Biochemist: The target is a pyridoxamine 5'-phosphate oxidase N-terminal domain-containing protein from the Terrabacteria group.

Its sequence is: MELDEKYREFLHQHHAAAMITIARDGTPKAVRVGVALVDGRLWSSGTVGRVRTKRLRRDPRCTLFVFDQGYSFLTIESTVTVLDGPDAAHQNLELFRVMQHRPAGRLNWYGEELDEDAFLARMADEQRLIYEFAPTNAYGSF

The starting minibinder is: NDDDEDREEAEEEARELIEKLRELVEEFRSGKGDAETMREIIRLFRKLVDLLDDHDLLDDFDVDDIESLIDYYP

Predicted starting complex, target first:
């Protein structure tokens, strides 16, 4: 489904989210992540070895709960495509430029300032991938 | 039996990996770590998750807190 403009505006402003995936026994599991719209696609970062990556390869259902520091929130029910191809490092660069509000120049990675080439090398070294969320339902209050 | 012993060995190895991971994560988050520290965290976490998955233990251990601690959130 296409997200309403008000939801897209909220996602441009707020990147903090709970990412809920489904364990084998049906238990919802939550981790805190960053999310952003990158060229209209809703993305978050992971690695090959993350628990949530294994869960999503088995069961692609995922709910995002995006929130601010107050009472505003946006819940997005979705299915995930794991983007783990040859472009994954560059896709992570694009994502972190949006989340850090740095369209050019150096990026911060765990307190270290990296130029673009170093950042891309780090993304590849960490086996970074992208979760691409396809919304199936959305609701919020803001 | 052999399946029970393998599972117990996996659980013991998992606990050891978790202890090591918590030490490395603390080092990294306290500002004493570098790219090599993060590389080792990623390697060990993948090893832990694969070990648990191989023995159907993935949902029996609380590793989601470690996963949350090592995710970069701007």
């Amino acid at each position: 489904m296409e997200l309403d403009e008000k939801y897209r505006e909220f996602l441009h402003q707020h990147h903090a989210a709970a990412m809920i995936t489904i364990a084998r026994d049906g238990t919802p599991k939550a981790v805190r992540v960053g999310v952003a719209l990158v060229d209209g696609r809703l993305w978050s970062s992971g690695t090959v070895g993350r628990v949530r990556t294994k869960r999503l390869r088995r069961d692609p259902r995922c709910t995002l709960f995006v929130f601010d520091q107050g009472y505003s929130f946006l819940t997005i029910e979705s299915t995930v495509t794991v983007l783990d191809g040859p472009d994954a490092a560059h896709q992570n660069l694009e994502l972190f430029r949006v989340m850090q509000h740095r369209p050019a120049g150096r990026l911060n990675w765990y307190g270290e300032e990296l130029d673009e080439d170093a950042f891309l090398a780090r993304m590849a070294d960490e086996q970074r991938l992208i979760y691409e969320f396809a919304p199936t339902n959305a609701y919020g209050s803001f | 039996n052999d399946d029970d012993e393998d599972r117990e060995e996996a659980e013991e190895e998992a606990r050891e990996l978790i202890e090591k991971l918590r030490e490395l994560v603390e080092e990294f988050r306290s500002g004493k770590g570098d790219a090599e520290t993060m590389r080792e965290i990623i390697r060990l976490f993948r090893k832990l998750v694969d070990l648990l998955d191989d023995h159907d233990l993935l949902d029996d251990f609380d590793v989601d807190d470690i996963e949350s601690l090592i995710d970069y959130y701007p």

Structural biologist: All structures and outcomes here are computed predictions, untested by experiment.

Biochemist: What does E67D do to the binder?

Structural biologist: Glu67 lies against target Arg50, Val51 and Arg52, hydrogen bonding to the Val51 and Arg52 backbone and forming a salt bridge with Arg52. The substitution is computed to be unfavorable, so the starting design remains the parent. Asp67 pairs with Arg50 and Arg52, but seems too short to keep the backbone bonds.

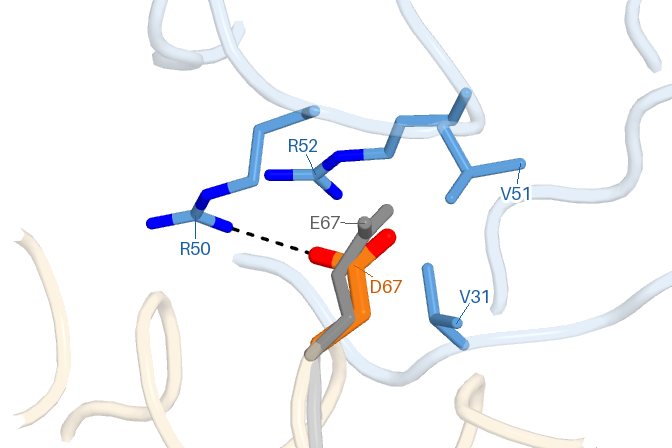
E67D, with the old side chain gray, the new one orange, and target Val31, Arg50, Val51 and Arg52 blue. In every panel, a dashed line is a polar contact in that particular model; the discussion ignores those that don't recur across predictions.

Biochemist: How about M38I/R46L/Y72M?

Structural biologist: Binder Met38 touches target Tyr110, Arg46 bonds to target Gln127, and Tyr72 nestles among target Phe96, Trp109 and Tyr110. Predicted affinity decreases sharply. The candidate cannot be placed reliably, so neither new contacts nor individual blame can be assigned.

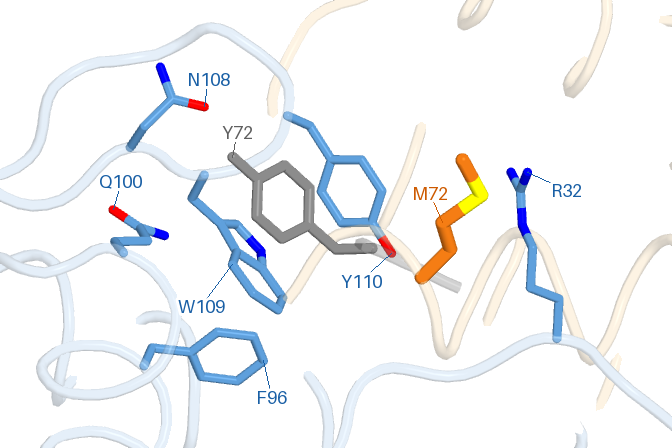
Y72M overlaid on the parent's pose, near target Phe96, Trp109 and Tyr110.

Biochemist: And D64N, which removes a charge?

Structural biologist: Asp64 forms a salt bridge with target Arg55. The candidate is about as likely to bind, by the model, and the parent stays. Asn64 hydrogen bonds to Arg55 and touches target Val31, which may compensate.

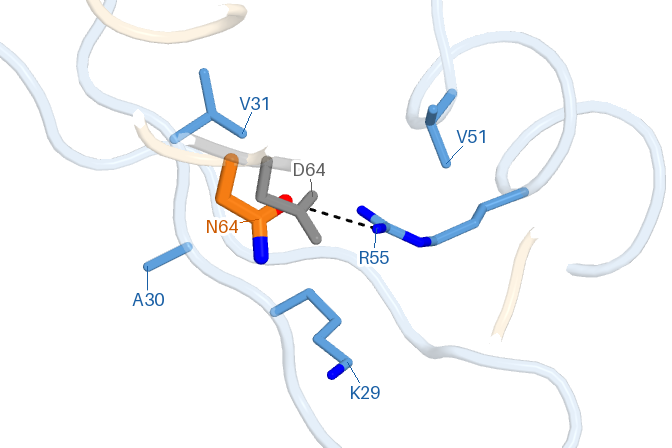
D64N beside target Val31 and Arg55.

Biochemist: What happens with D59E?

Structural biologist: Asp59, in a binder loop, touches target Ala23 and bonds to the backbone of target Arg24. Predicted affinity holds steady, and Asp stays. Glu59 keeps that bond, so either length seems to serve.

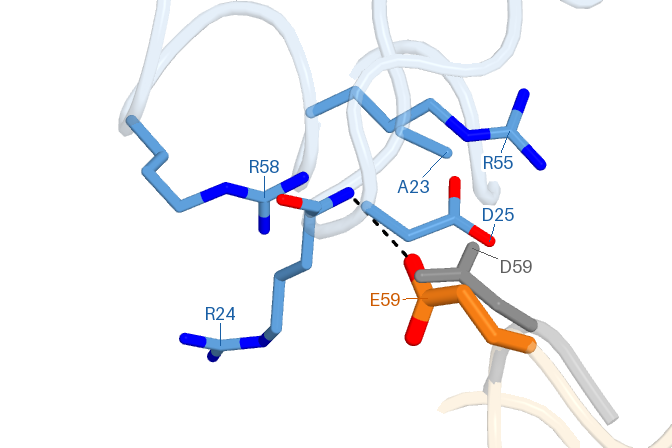
D59E near target Ala23 and Arg24.

Biochemist: What about M38W/I42W/Y72V?

Structural biologist: Met38 rests on target Tyr110, Ile42 grazes target Arg50 and Glu126, and Tyr72 occupies the target's aromatic patch. The modelled interface deteriorates. The new tryptophans reach Glu126, while Val72 retains only a backbone bond to Tyr110. Lost aromatic packing may outweigh the gains, though no substitution is isolated.

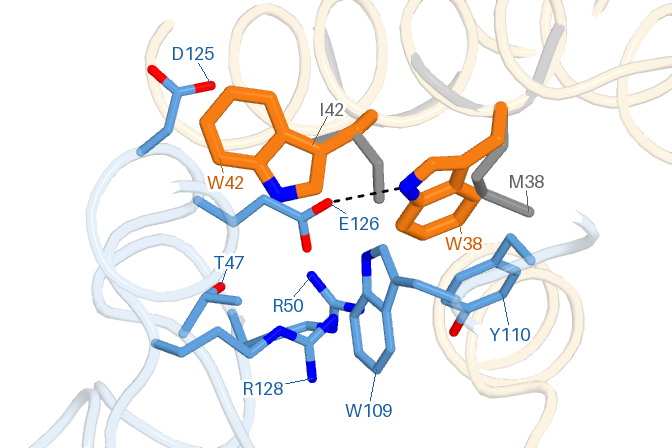
M38W and I42W near target Tyr110 and Glu126, with the parent overlaid on the new pose.

Biochemist: Does D56G make a difference?

Structural biologist: Binder loop residue Asp56 pairs with target Arg24. The substitution is computed to be neutral and is not kept. Gly56 makes no lasting contact, suggesting that this salt bridge is dispensable.

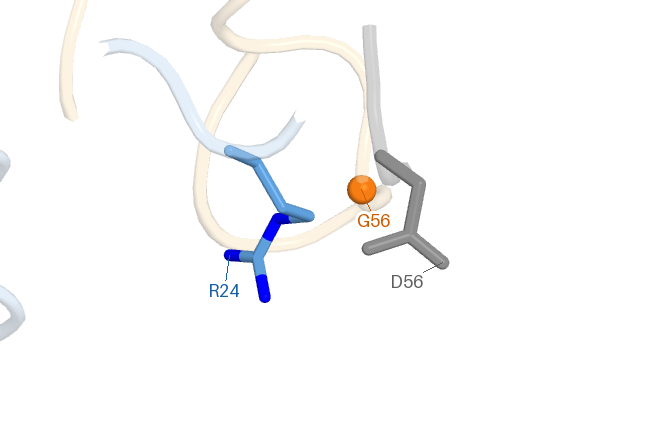
D56G beside target Arg24.

Biochemist: And a larger ring, with Y73W?

Structural biologist: Tyr73 contacts target His15, Ala16 and Gly34, bonding to the Ala16 backbone. Predicted affinity is essentially unchanged, so Tyr stays. Trp73 only skims target Arg32, Val33 and Gly34, so the original contacts probably contribute little.

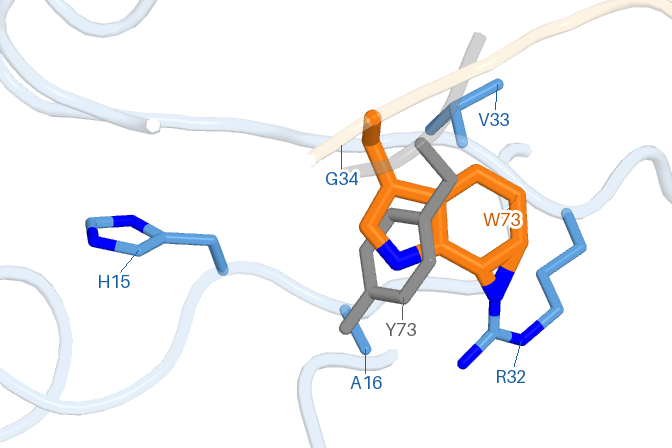
Y73W with target His15, Ala16, Arg32 and Gly34.

Biochemist: How does F45I/R46I/V49P fare?

Structural biologist: On the binder's second helix, Phe45 meets target Arg50, Arg46 meets target Gly49 and Gln127, and Val49 meets target Val51 and Lys54. This candidate is much less likely to bind, by the model. No dependable placement emerges. Proline may disrupt the helix, but the other substitutions could also matter.

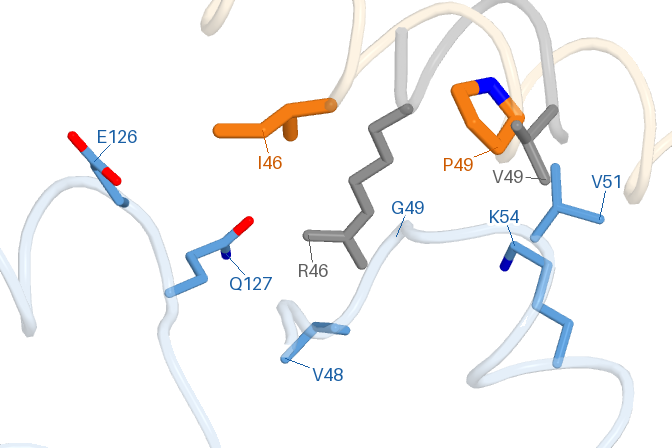
V49P and R46I near target Gly49, Val51, Lys54 and Gln127.

Biochemist: What does P74Q do at the binder's tail?

Structural biologist: Pro74 leans on target Met99. The modelled interface improves, making this the new parent. Gln74 lies against target Trp109 and Tyr110. Binder Asp62 gains a salt bridge with target Lys29 and binder Ser68 a bond to the backbone of target Arg32, although binder Phe45 leaves target Arg50. A more flexible tail may settle better against the aromatic patch.

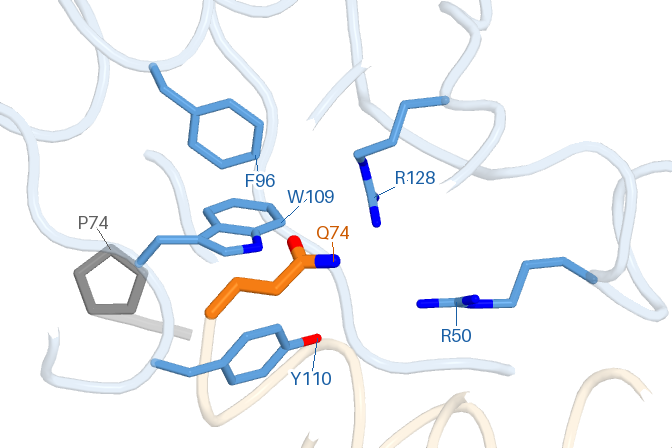
P74Q near target Phe96, Trp109 and Tyr110, with the earlier binder overlaid on the new pose.

Biochemist: On that parent, what about D62Y/D64L/E67D?

Structural biologist: These binder acids pair with target Lys29, Arg55 and Arg52, respectively. The combination is expected to hurt badly. Its position on the target is uncertain, but removing negative charges and shortening Glu67 plausibly suits this basic surface poorly.

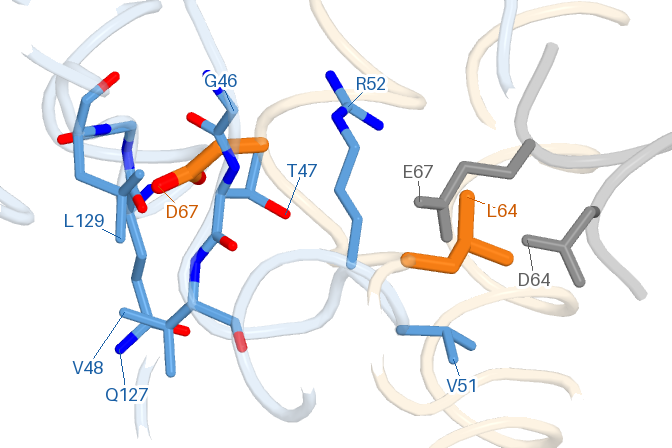
E67D and D64L overlaid on the parent's pose, with target Val51, Arg52 and Arg128.

Biochemist: And V49G?

Structural biologist: Binder Val49 sits against target Gly49, Val51 and Lys54. Predicted affinity increases greatly, and this candidate becomes the parent. The new glycine hardly contacts anything, yet binder Phe28, Ile42 and Phe45 now meet target Tyr110, Glu126 and Arg50, respectively. Glycine usually destabilizes helices, but here losing bulk may let the surrounding surface fit more closely.

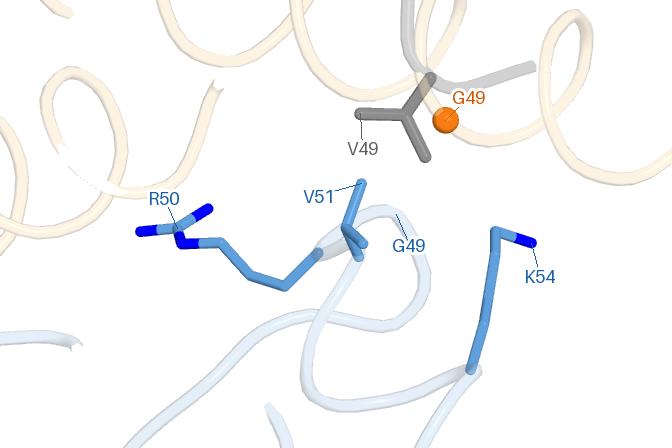
V49G facing target Gly49, Val51 and Lys54.

Biochemist: What comes of I42Q/D64E/I70L?

Structural biologist: Ile42 touches target Tyr110 and Glu126, Asp64 meets target Val31 and Arg55, and Ile70 bonds through its backbone to Tyr110. The set is computed to be favorable and is carried forward. Gln42 hydrogen bonds to target Arg50 and Tyr110, Glu64 keeps the Arg55 salt bridge while extending along target Lys29, Ala30 and Val31, and Leu70 preserves the backbone bond. Added polar bonds and reach may both help, though the credit cannot be divided.

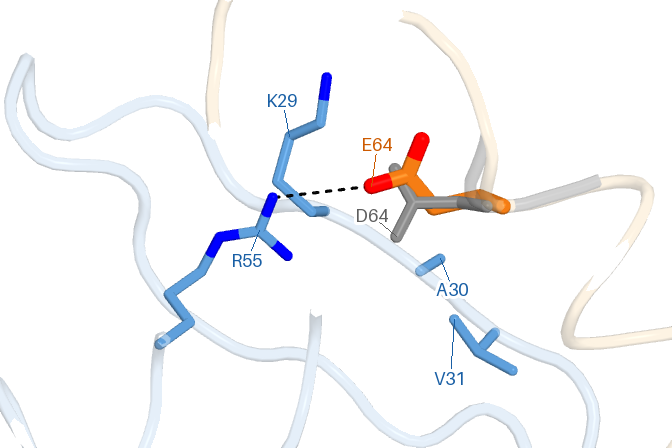
D64E alongside target Lys29, Ala30, Val31 and Arg55.

Biochemist: How about M38L/R39W/F45Y?

Structural biologist: Met38 contacts target Tyr110, Arg39 sits near the similarly charged target Arg122, and Phe45 covers target Gly49 and Arg50. Predicted affinity decreases. Leu38 keeps its contact, Trp39 finds no stable partner, and Tyr45 retains only Arg50. Binder Gln42 also loses its bond to Arg50, perhaps outweighing any relief from charge repulsion.

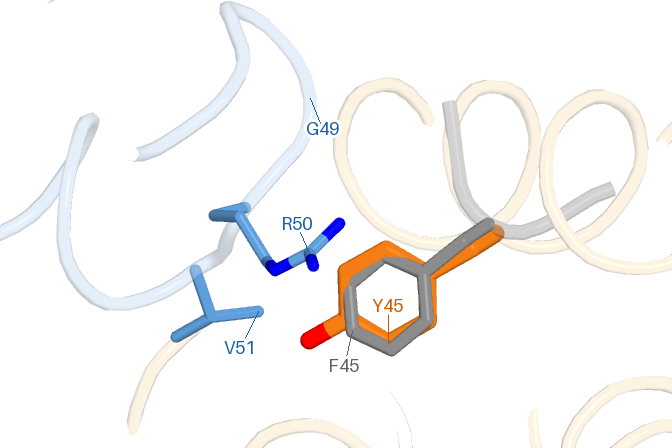
F45Y near target Gly49, Arg50 and Val51.

Biochemist: And Q42T/F45Y/G49A?

Structural biologist: Gln42 bonds to target Arg50 and Tyr110, Phe45 rests on that same arginine, and binder Gly49 brushes target Gly49 and Lys54. Together the substitutions are expected to hurt. Tyr45 gains a bond to the backbone of target Val51, but Thr42 and Ala49 make only glancing contact. Losing the glutamine's bonds is one possible cause.

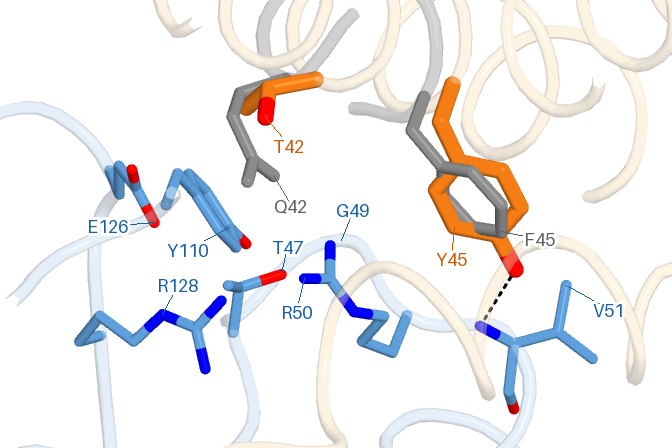
F45Y and Q42T with target Arg50, Val51, Tyr110 and Glu126.

Biochemist: What does L52F do?

Structural biologist: Binder Leu52 scarcely reaches target Val51. The modelled interface deteriorates. Phe52 does press against Val51, but binder Asp50 and Asp56 lose their salt bridges to target Lys54 and Arg58. The ring may push this stretch out of position.

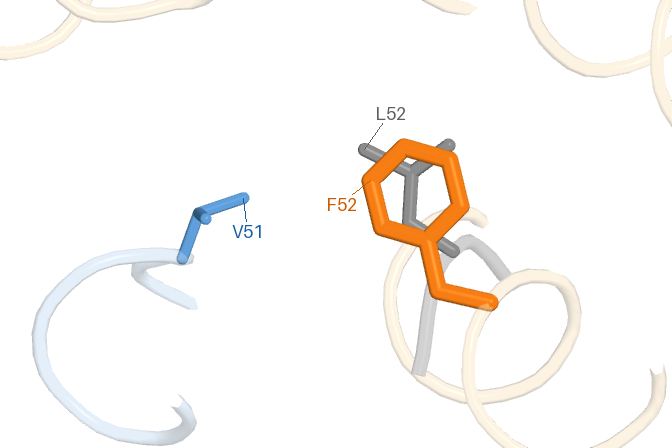
L52F beside target Val51.

Biochemist: What about G49R?

Structural biologist: Binder Gly49 has only faint contact with target Gly49 and Lys54. The substitution is computed to be strongly unfavorable. Arg49 touches those residues and bonds to the backbone of target Val48, yet the salt bridges from binder Asp50 to Lys54 and from Asp56 to target Arg58 again disappear. This fits a site with little room for a side chain.

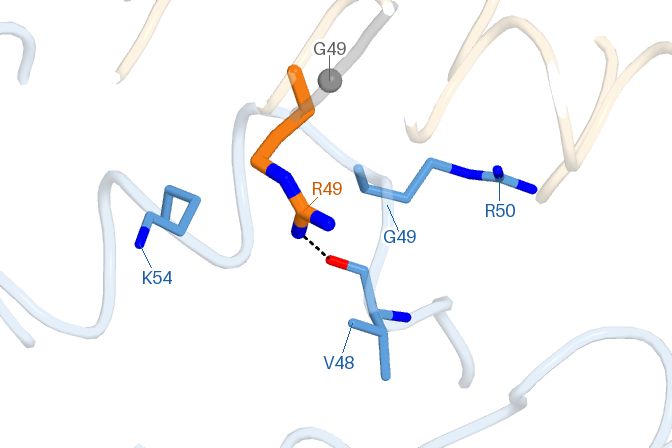
G49R near target Val48, Gly49 and Lys54.

Biochemist: How does D50N/D53E/D71S compare?

Structural biologist: Asp50 pairs with target Lys54, Asp53 with target Lys54 and Arg58, and Asp71 with target Arg52. Predicted affinity barely moves, and the parent stays. Asn50 hydrogen bonds to Lys54, Glu53 keeps a salt bridge there, and Ser71 still touches target Val33. A new bond from binder Gln74 to target Tyr110 may help offset the lost charge pairs.

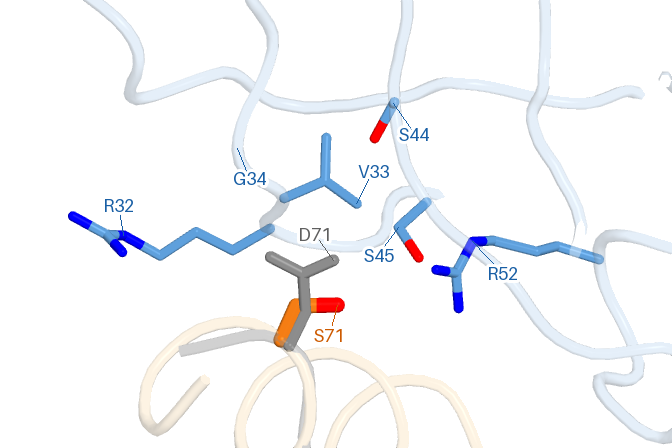
D71S with target Val33, Gly34 and Arg52.

Biochemist: And Q42R?

Structural biologist: Gln42 hydrogen bonds to target Arg50 and Tyr110 and lies against target Glu126. By the model, this candidate is far less likely to bind. Arg42 gains a salt bridge with Glu126 but gives up those hydrogen bonds, and its charge may sit poorly near Arg50.

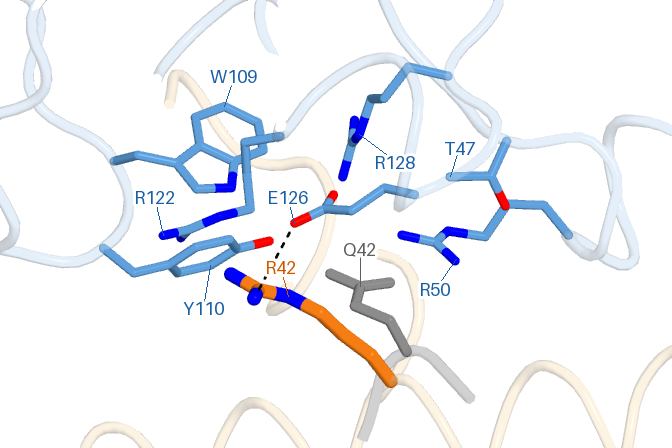
Q42R among target Arg50, Tyr110 and Glu126.

Biochemist: Which design comes out best overall?

Structural biologist: The one carrying I42Q/V49G/D64E/I70L/P74Q. Its interface is confidently modelled, and its predicted affinity is far above that of the starting design.

Its sequence is: NDDDEDREEAEEEARELIEKLRELVEEFRSGKGDAETMREIQRLFRKLGDLLDDHDLLDDFDVEDIESLLDYYQ

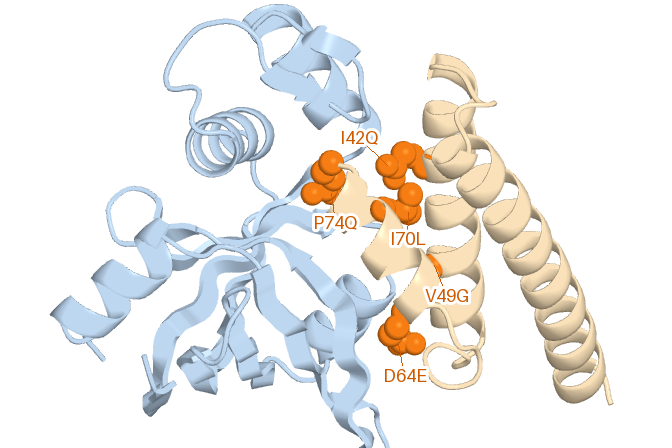
The final complex, with the target pale blue, the binder pale orange, and side chains that differ from the start as orange spheres.

Biochemist: So what does this target want from a binder?

Structural biologist: The predictions favor an acidic face against target Arg52, Lys54 and Arg55, with glutamate at binder position 67, long enough to reach the target backbone. Binder Asp50, Asp53 and Glu64 complement that surface, though some charges appear expendable, as at binder positions 56 and 64. The predictions also favor glycine at binder position 49, a neutral hydrogen bonding glutamine at 42, and glutamine over proline at 74, against the target's aromatic patch. Binder Phe28 and Met38 add nonpolar contact with target Tyr110, and binder Phe45 with target Arg50.

On the binder, they argue against bulk at 49, phenylalanine at 52, arginine at 42 and a shorter acid at 67. Removing the ring at 72 or placing tyrosine at 45 looks risky too, although those appear only in combinations. A new contact is not expected to help if it costs the fit of the residues around it.